Client: An arginine on a loop stands out at this site on ketopantoate hydroxymethyltransferase from Bacillales, and my antibody Fv faces it with its light chain.

Target: MMNSSFLNEIANYTNAKIAKVILNDTVEITDFTVKQVNESTIGMQYMISASRVELVTKIELADASGQPLSTNEVYVPIASDTLLLHTIQVKEVAS

Starting Fv: VH: QVQLVQSGAEVKKPGASVKVSCKAFGYKFEAFNMHWVRQAPGQGLEWVGWITPNLGVTNYAQKFQGRVTMTRDTSISTAYMELSRLRSDDTAVYYCARMRGARRLKPIWGQGTMVTVSS VL: DIQMTQSPSSVSASVGDRVTIACRASESIKTDVNWYQQRPGKAPQLLIYAADTLYSGVPSRFSGSGSGTDFTLTINSLQPEDFATYYCQQVYSSSTTFGGGTKLEIK

Predicted starting complex, target first:
């Protein structure tokens, strides 16, 4: 079983790679309100402005070059500025 | 090969409707928004809207609200744009496009469809 | 919708010249600007994204700069193939918009 300190290292590495959020293929967010690791969990918070997007249909996490790291198809109407909570947990899968 | 192939040129009377098709090849059609952009002769590019192929959700430019309808058929990887109540200033080349500016994804444009509206 | 105002609408220049094209957004859009080149009878081709980053395969004589509301495309040492129309595009909003275009003609 992986040590918790090693899972924390992997989470920190992963958090460091995530540089931006891409909405609907084209809208980029680089300003995270929160972007931190607690144990093996990456917690991210970012604001989606209603003036930029009325409906979010895809959320991607990407590195600085724009290479996708995580892709989620969604349906999120944005009636007002919305703080989005986004978490990733690193864990070992035993088989 | 990744490409977008559009339907042929159309000639319409004022007040009619036109429906342009755009068939995608060589990539996962459902994974990316499809944009429509038009260009009147001698004029600039004008964004019309986009559609999410997986959900059929649309986002139209304010200028086209109420006159444009975008649809798709995922079983044949084809997007459609229908413009109603045509008038002479709708005469333009209509492009479909996959617009992703990210470094690793190539933006792809269809060859364009000329729509001529004349009396 | 965010308006993009391009200037000039046309420019005449000679091979070897340096040309600067301006684009102004109706509100602050950070660096969320693309630049396209369109040759007659062809679909637009992406030159620059994120205001200043060259797209793959684009010659280094093209450069972009700006943030907020004011953006520029610069072409150093014009080549014959650079005579085309250039468009800026904002992607700050999911409802993207293009500038009016700048036609670059041979003097």
């Amino acid at each position: 079983m992986m040590n918790s300190s090693f899972l924390n290292e992997i989470a920190n590495y992963t958090n460091a790679k995530i540089a931006k959020v891409i909405l609907n293929d084209t809208v980029e967010i680089t300003d995270f309100t929160v972007k931190q690791v607690n144990e093996s969990t990456i917690g991210m918070q970012y604001m989606i402005s209603a003036s930029r997007v009325e409906l979010v249909t895809k959320i991607e996490l990407a590195d600085a070059s724009g290479q996708p790291l995580s892709t989620n198809e969604v349906y999120v109407p944005i009636a007002s500025d919305t703080l989005l909570l986004h978490t990733i947990q690193v864990k070992e899968v035993a088989s | 090969q990744v490409q977008l192939v559009q339907s042929g040129a159309e000639v319409k009377k004022p007040g009619a409707s036109v429906k342009v098709s755009c068939k995608a090849f060589g990539y996962k059609f459902e994974a990316f928004n499809m944009h429509w952009v038009r260009q009147a002769p001698g004029q600039g590019l004008e964004w019309v809207g986009w559609i999410t192929p997986n959900l059929g959700v649309t986002n139209y430019a304010q200028k086209f609200q109420g006159r444009v309808t975008m649809t798709r058929d995922t079983s044949i990887s084809t997007a459609y744009m229908e413009l109603s109540r045509l008038r002479s200033d709708d005469t333009a080349v209509y492009y479909c496009a996959r617009m992703r500016g990210a470094r690793r994804l190539k933006p792809i444009w269809g060859q364009g469809t000329m729509v001529t509206v004349s009396s | 919708d965010i308006q993009m105002t391009q200037s000039p609408s046309s420019v005449s220049a000679s091979v070897g010249d340096r040309v600067t094209i301006a684009c102004r957004a109706s509100e602050s859009i950070k660096t969320d600007v693309n630049w396209y080149q369109q040759r007659p009878g062809k679909a637009p081709q992406l030159l620059i994204y994120a205001a200043d980053t060259l797209y793959s395969g684009v010659p280094s004589r093209f450069s972009g700069s700006g943030s907020g509301t004011d953006f520029t495309l610069t072409i150093n040492s014009l080549q014959p193939e650079d005579f085309a129309t250039y468009y800026c595009q904002q992607v700050y909003s999911s409802s993207t918009t293009f500038g009016g275009g700048t036609k670059l003609e041979i003097k």

Consultant: That is Arg52. Every structure and binding verdict here comes from computation rather than experiment. H: and L: mark the antibody's heavy and light chains, numbered sequentially along each; unprefixed residues are the target's.

Client: Suppose someone changes L:valine 91 to glycine. Is that an upgrade for binding?

Consultant: No, a large predicted downgrade. L:Val91 in CDR-L3 only grazes Thr26 and Val27, yet the candidate has no reliable binding geometry. Perhaps glycine leaves the loop too flexible.

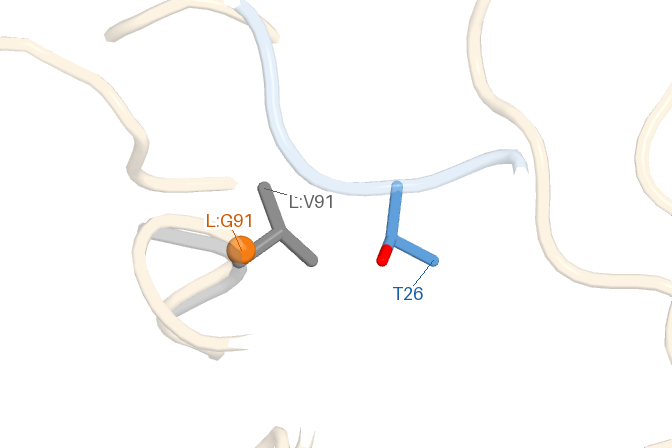
L:valine 91 to glycine near Thr26, with the old side chain gray, the new orange and the target blue. Here and below, any dashes link polar atoms that lie close in one sampled model; the text counts only contacts that most of the models share.

Client: Do H:methionine 99 to leucine and L:serine 93 to glutamate make it bind better?

Consultant: No, predicted binding is worse. H:Leu99 in CDR-H3 brushes Asp25 and Thr26 as methionine does. L:Glu93 rests against Arg52 but loses serine's hydrogen bond to its backbone. Either replacement could be responsible.

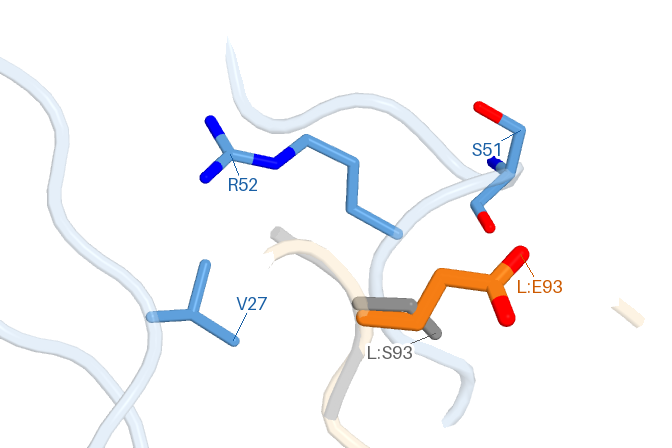
L:serine 93 to glutamate near Val27, Ser51 and Arg52.

Client: Does the H:valine 57 to lysine candidate enhance binding?

Consultant: No, it sharply reduces predicted binding. H:Val57 in CDR-H2 sits against Thr57 and Tyr75; with lysine, no dependable complex emerges. A long, charged chain probably suits that patch poorly.

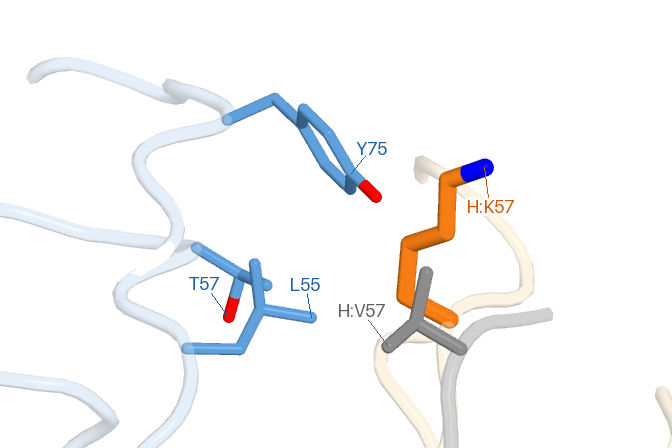
H:valine 57 to lysine near Leu55, Thr57 and Tyr75.

Client: Would you expect H:methionine 99 to threonine to loosen the hold?

Consultant: Yes, the modelled hold loosens greatly, and the Fv's placement becomes uncertain. Methionine's faint contacts with Asp25 and Thr26 don't explain this.

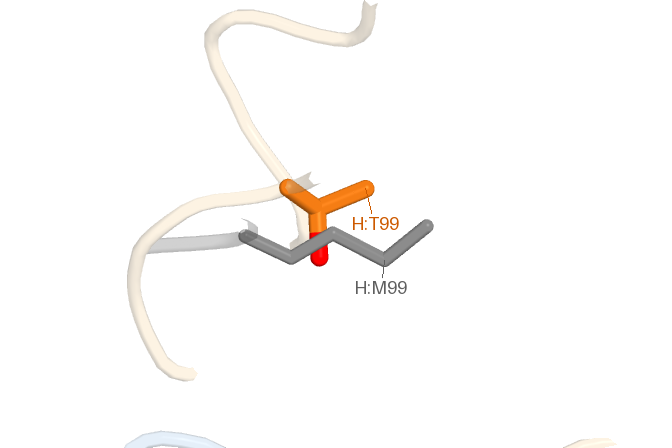
H:methionine 99 to threonine, with no target residue close enough to draw.

Client: Would changing H:asparagine 33 to aspartate be an upgrade?

Consultant: No, a predicted downgrade. H:Asn33 in CDR-H1 hydrogen-bonds to Asn24's backbone and, through its own backbone, to Asp25. Aspartate keeps only the latter bond and probably repels Asp25. L:Ser94 also loses its hydrogen bond to Asn24.

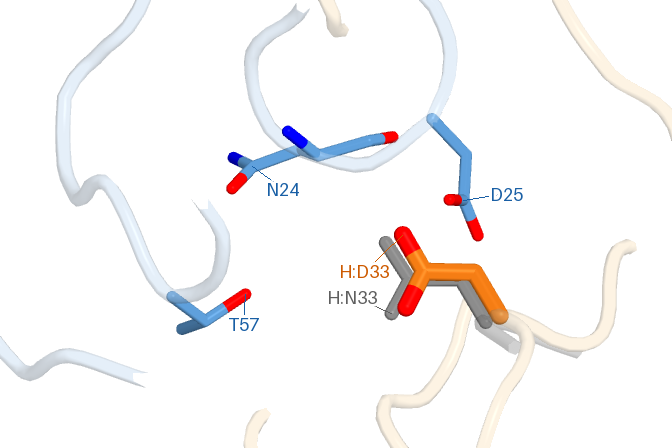
H:asparagine 33 to aspartate near Asn24, Asp25 and Thr57.

Client: Quick question: does H:asparagine 33 to lysine make it bind better?

Consultant: No, predicted binding is far worse, with no trustworthy arrangement. Lysine might seem to complement Asp25, but asparagine's compact, neutral amide apparently fits better than either charged residue.

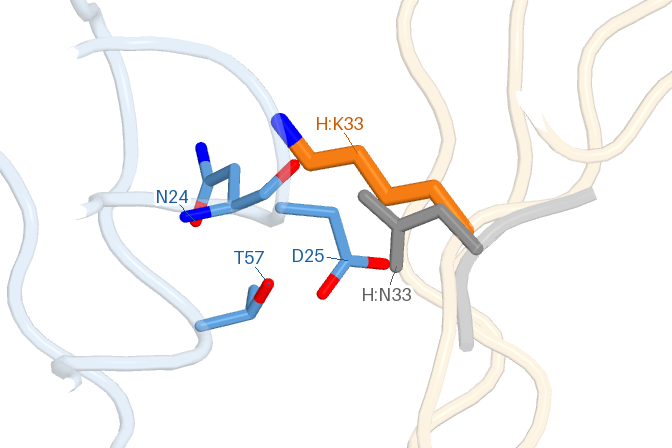
H:asparagine 33 to lysine, overlaid on the parent's pose, near Asn24, Asp25 and Thr57.

Client: Does L:serine 93 to tryptophan enhance binding?

Consultant: No, computed binding falls steeply, and the docking is unresolved. The bulky ring probably crowds the spot where serine bonds to Arg52's backbone.

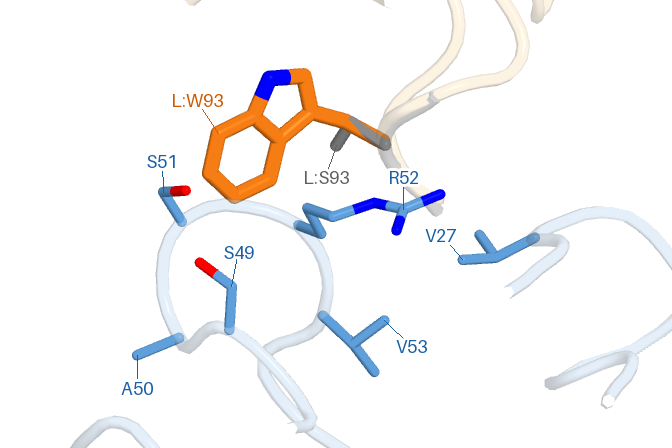
L:serine 93 to tryptophan, overlaid on the parent's pose, near Val27, Ser51 and Arg52.

Client: Would you expect H:asparagine 54 to leucine to loosen the hold?

Consultant: Yes, the predicted hold is much looser, without a settled pose. H:Asn54 in CDR-H2 lies against Glu73 and hydrogen-bonds to it. Leucine's side chain cannot donate that bond, a likely reason.

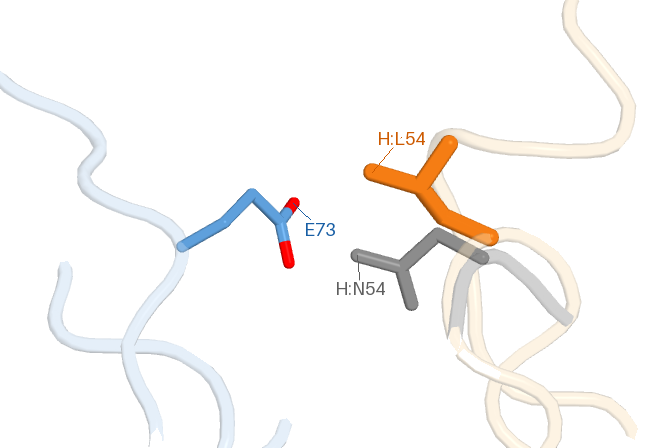
H:asparagine 54 to leucine beside Glu73.

Client: Suppose we combine L:aspartate 32 to leucine with L:tyrosine 92 to arginine. An upgrade?

Consultant: No, a large predicted downgrade, with no convincing complex. In the parent sequence, L:Asp32 forms a salt bridge with Arg52, while L:Tyr92 leans on Arg52 and offers it a backbone hydrogen bond. Removing an acid and adding a base may repel that arginine, though the effects aren't separated.

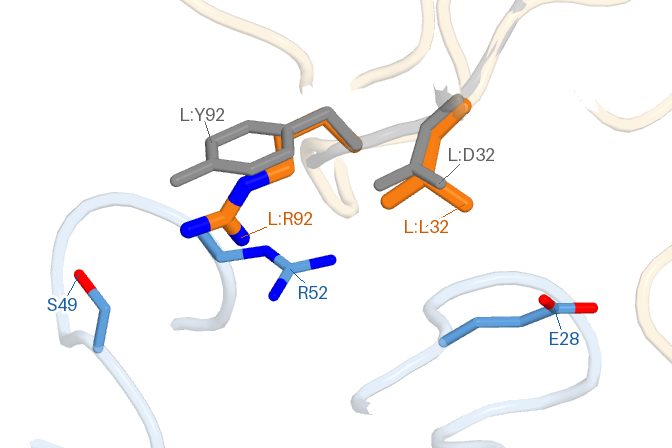
L:aspartate 32 to leucine and L:tyrosine 92 to arginine, overlaid on the parent's pose, near Glu28, Ser49 and Arg52.

Client: Do H:asparagine 54 to tyrosine and H:valine 57 to leucine make it bind better?

Consultant: No, modelled binding is far worse, and no clear placement remains. Both side chains grow, possibly spoiling the fit against Glu73, Thr57 and Tyr75.

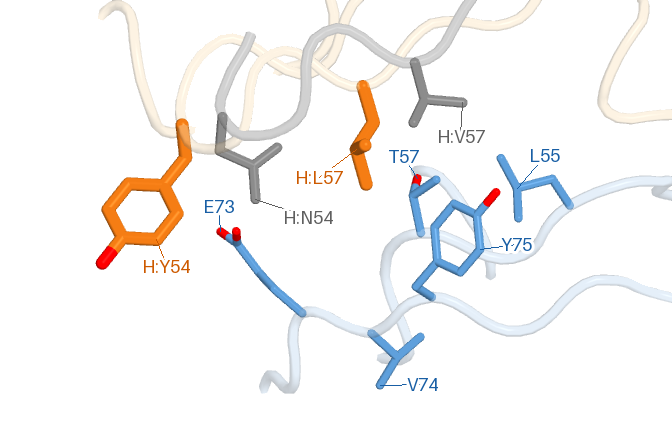
H:asparagine 54 to tyrosine and H:valine 57 to leucine near Thr57, Glu73 and Tyr75.

Client: Does L:aspartate 32 to asparagine enhance binding?

Consultant: Yes, it enhances predicted binding, and this becomes the parent sequence. L:Asp32 in CDR-L1 pairs with Arg52 but also lies near Glu28; neutral asparagine only skims both. Relieving repulsion may outweigh losing the salt bridge. Meanwhile, H:Ala102 meets Gln67, H:Arg104's backbone hydrogen-bonds to Gln67, and H:Leu105 meets Pro68, although L:Ser93 loses its bond to Arg52.

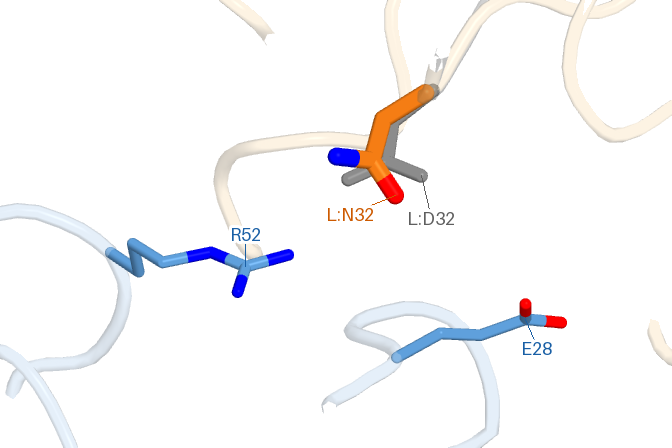
L:aspartate 32 to asparagine near Glu28 and Arg52.

Client: Would you expect H:phenylalanine 32 to proline with H:leucine 105 to isoleucine to loosen the hold?

Consultant: No, the predicted hold tightens, and both join the parent sequence. H:Pro32, like phenylalanine, hardly reaches Asp25 and Lys58, while H:Ile105 trades Pro68 for Asp25. The pose shifts: H:Ala102 settles against Ile22 and bonds backbone to backbone with Asp25, and H:Arg100 exchanges its Glu60 salt bridge for a hydrogen bond to Ser65's backbone. Packing of H:Asn33 against Asp25 and H:Leu55 against Thr57 is lost. Reseating CDR-H3 may explain the gain, but neither replacement can be credited alone.

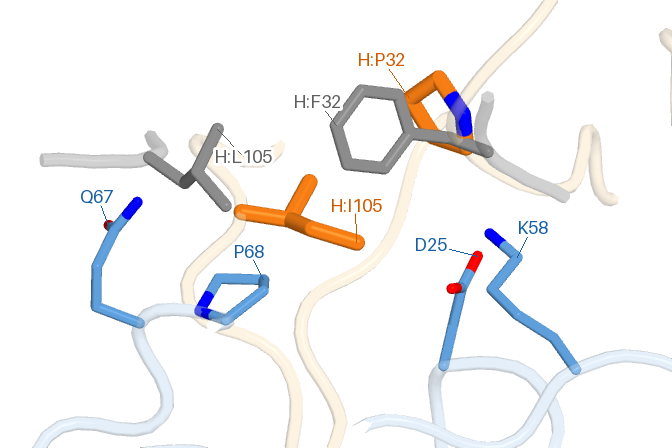
H:phenylalanine 32 to proline and H:leucine 105 to isoleucine near Asp25, Lys58, Gln67 and Pro68.

Client: Suppose someone changes H:proline 32 to leucine and H:arginine 103 to glutamate. Is that an upgrade?

Consultant: No, a predicted downgrade. H:Arg103 forms salt bridges with Asp25 and Glu60 and lies against Ile22 and Pro68, albeit near positive Lys58. Glutamate, plausibly repelled by those acids, merely grazes Ser65 and Gly66. H:Ala102 loses its Ile22 and Asp25 contacts. H:Leu32 now presses on Asp25, H:Gly101 bonds to Asp25's backbone and H:Arg100 returns to Glu60, apparently without compensating fully.

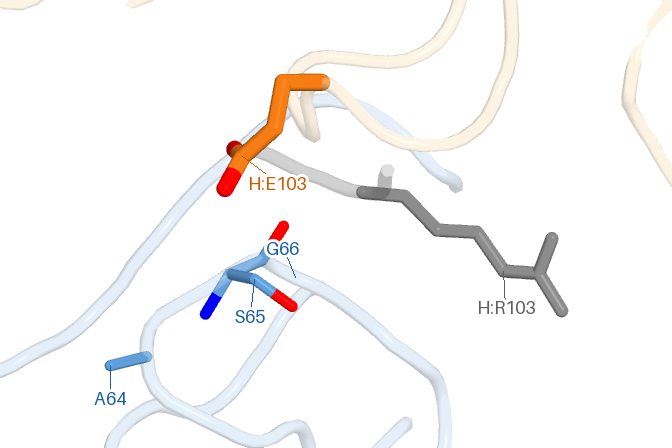
H:arginine 103 to glutamate, with the parent overlaid on the new pose, near Ala64, Ser65 and Gly66.

Client: Do H:glycine 101 to proline and L:serine 94 to tyrosine make it bind better?

Consultant: No, predicted binding is far worse, with no credible pose. H:Gly101 lightly touches Asp25 and Thr26; L:Ser94 hydrogen-bonds to Asn24, pairs backbones with Arg52 and nestles against Val53. Proline could distort its loop, tyrosine could be too large, or both.

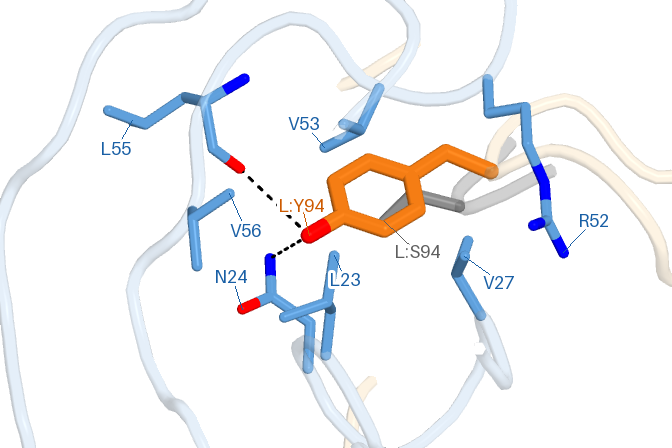
L:serine 94 to tyrosine near Asn24, Arg52 and Val53.

Client: Does H:arginine 100 to glutamine with H:arginine 104 to methionine enhance binding?

Consultant: No, it greatly reduces computed binding. Both arginines hydrogen-bond to Ser65. H:Gln100 finds no lasting partner, while H:Met104 retains only the Gly66 backbone bond and Gln67 contact. Packing of H:Asn54 against Glu73 and H:Arg103 against Pro68 also goes. The arginines may jointly anchor this loop.

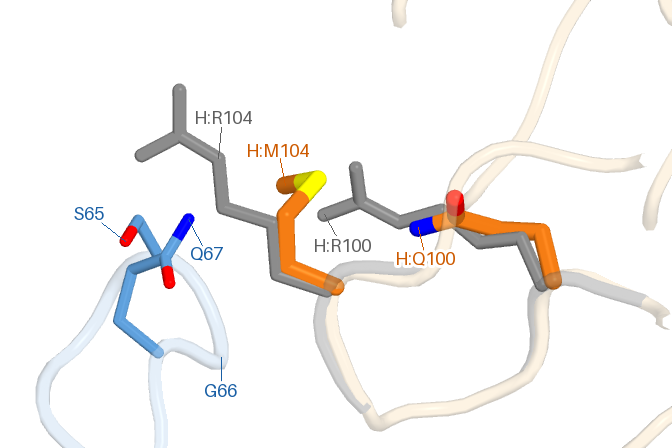
H:arginine 100 to glutamine and H:arginine 104 to methionine near Ser65, Gly66 and Gln67.

Client: Which design comes out best?

Consultant: The one combining L:aspartate 32 to asparagine, H:phenylalanine 32 to proline and H:leucine 105 to isoleucine. Its predicted binding is far better than the start's, with a confidently modelled interface that again includes the L:Ser93 bond to Arg52.

Final Fv: VH: QVQLVQSGAEVKKPGASVKVSCKAFGYKFEAPNMHWVRQAPGQGLEWVGWITPNLGVTNYAQKFQGRVTMTRDTSISTAYMELSRLRSDDTAVYYCARMRGARRIKPIWGQGTMVTVSS VL: DIQMTQSPSSVSASVGDRVTIACRASESIKTNVNWYQQRPGKAPQLLIYAADTLYSGVPSRFSGSGSGTDFTLTINSLQPEDFATYYCQQVYSSSTTFGGGTKLEIK

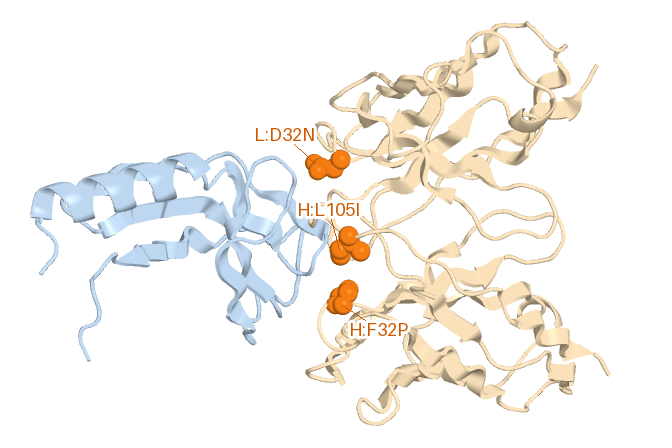
The final complex, with the target pale blue, the binder pale orange and side chains differing from the start as orange spheres.

Client: So what does this target want from a binder?

Consultant: Around Arg52, the predictions favor aromatic L:Tyr92, small polar L:Ser93 and L:Ser94, and neutral L:Asn32 beside Glu28. They favor amides at H:Asn33 and H:Asn54 for bonding to Asn24 and Glu73, and compact, nonpolar H:Val57 against Thr57 and Tyr75. In CDR-H3, they favor backbone pairing with Asp25, positive H:Arg103 between Asp25 and Glu60, and H:Arg100 and H:Arg104 at Ser65. The evidence for those arginines, L:Tyr92 and L:Ser94 comes from paired replacements, so it is less certain.

The predictions argue against charge in place of H:Asn33 or H:Val57, bulky rings in place of the CDR-L3 serines, and shrinking L:Val91 or H:Met99, however slight their contacts first appear.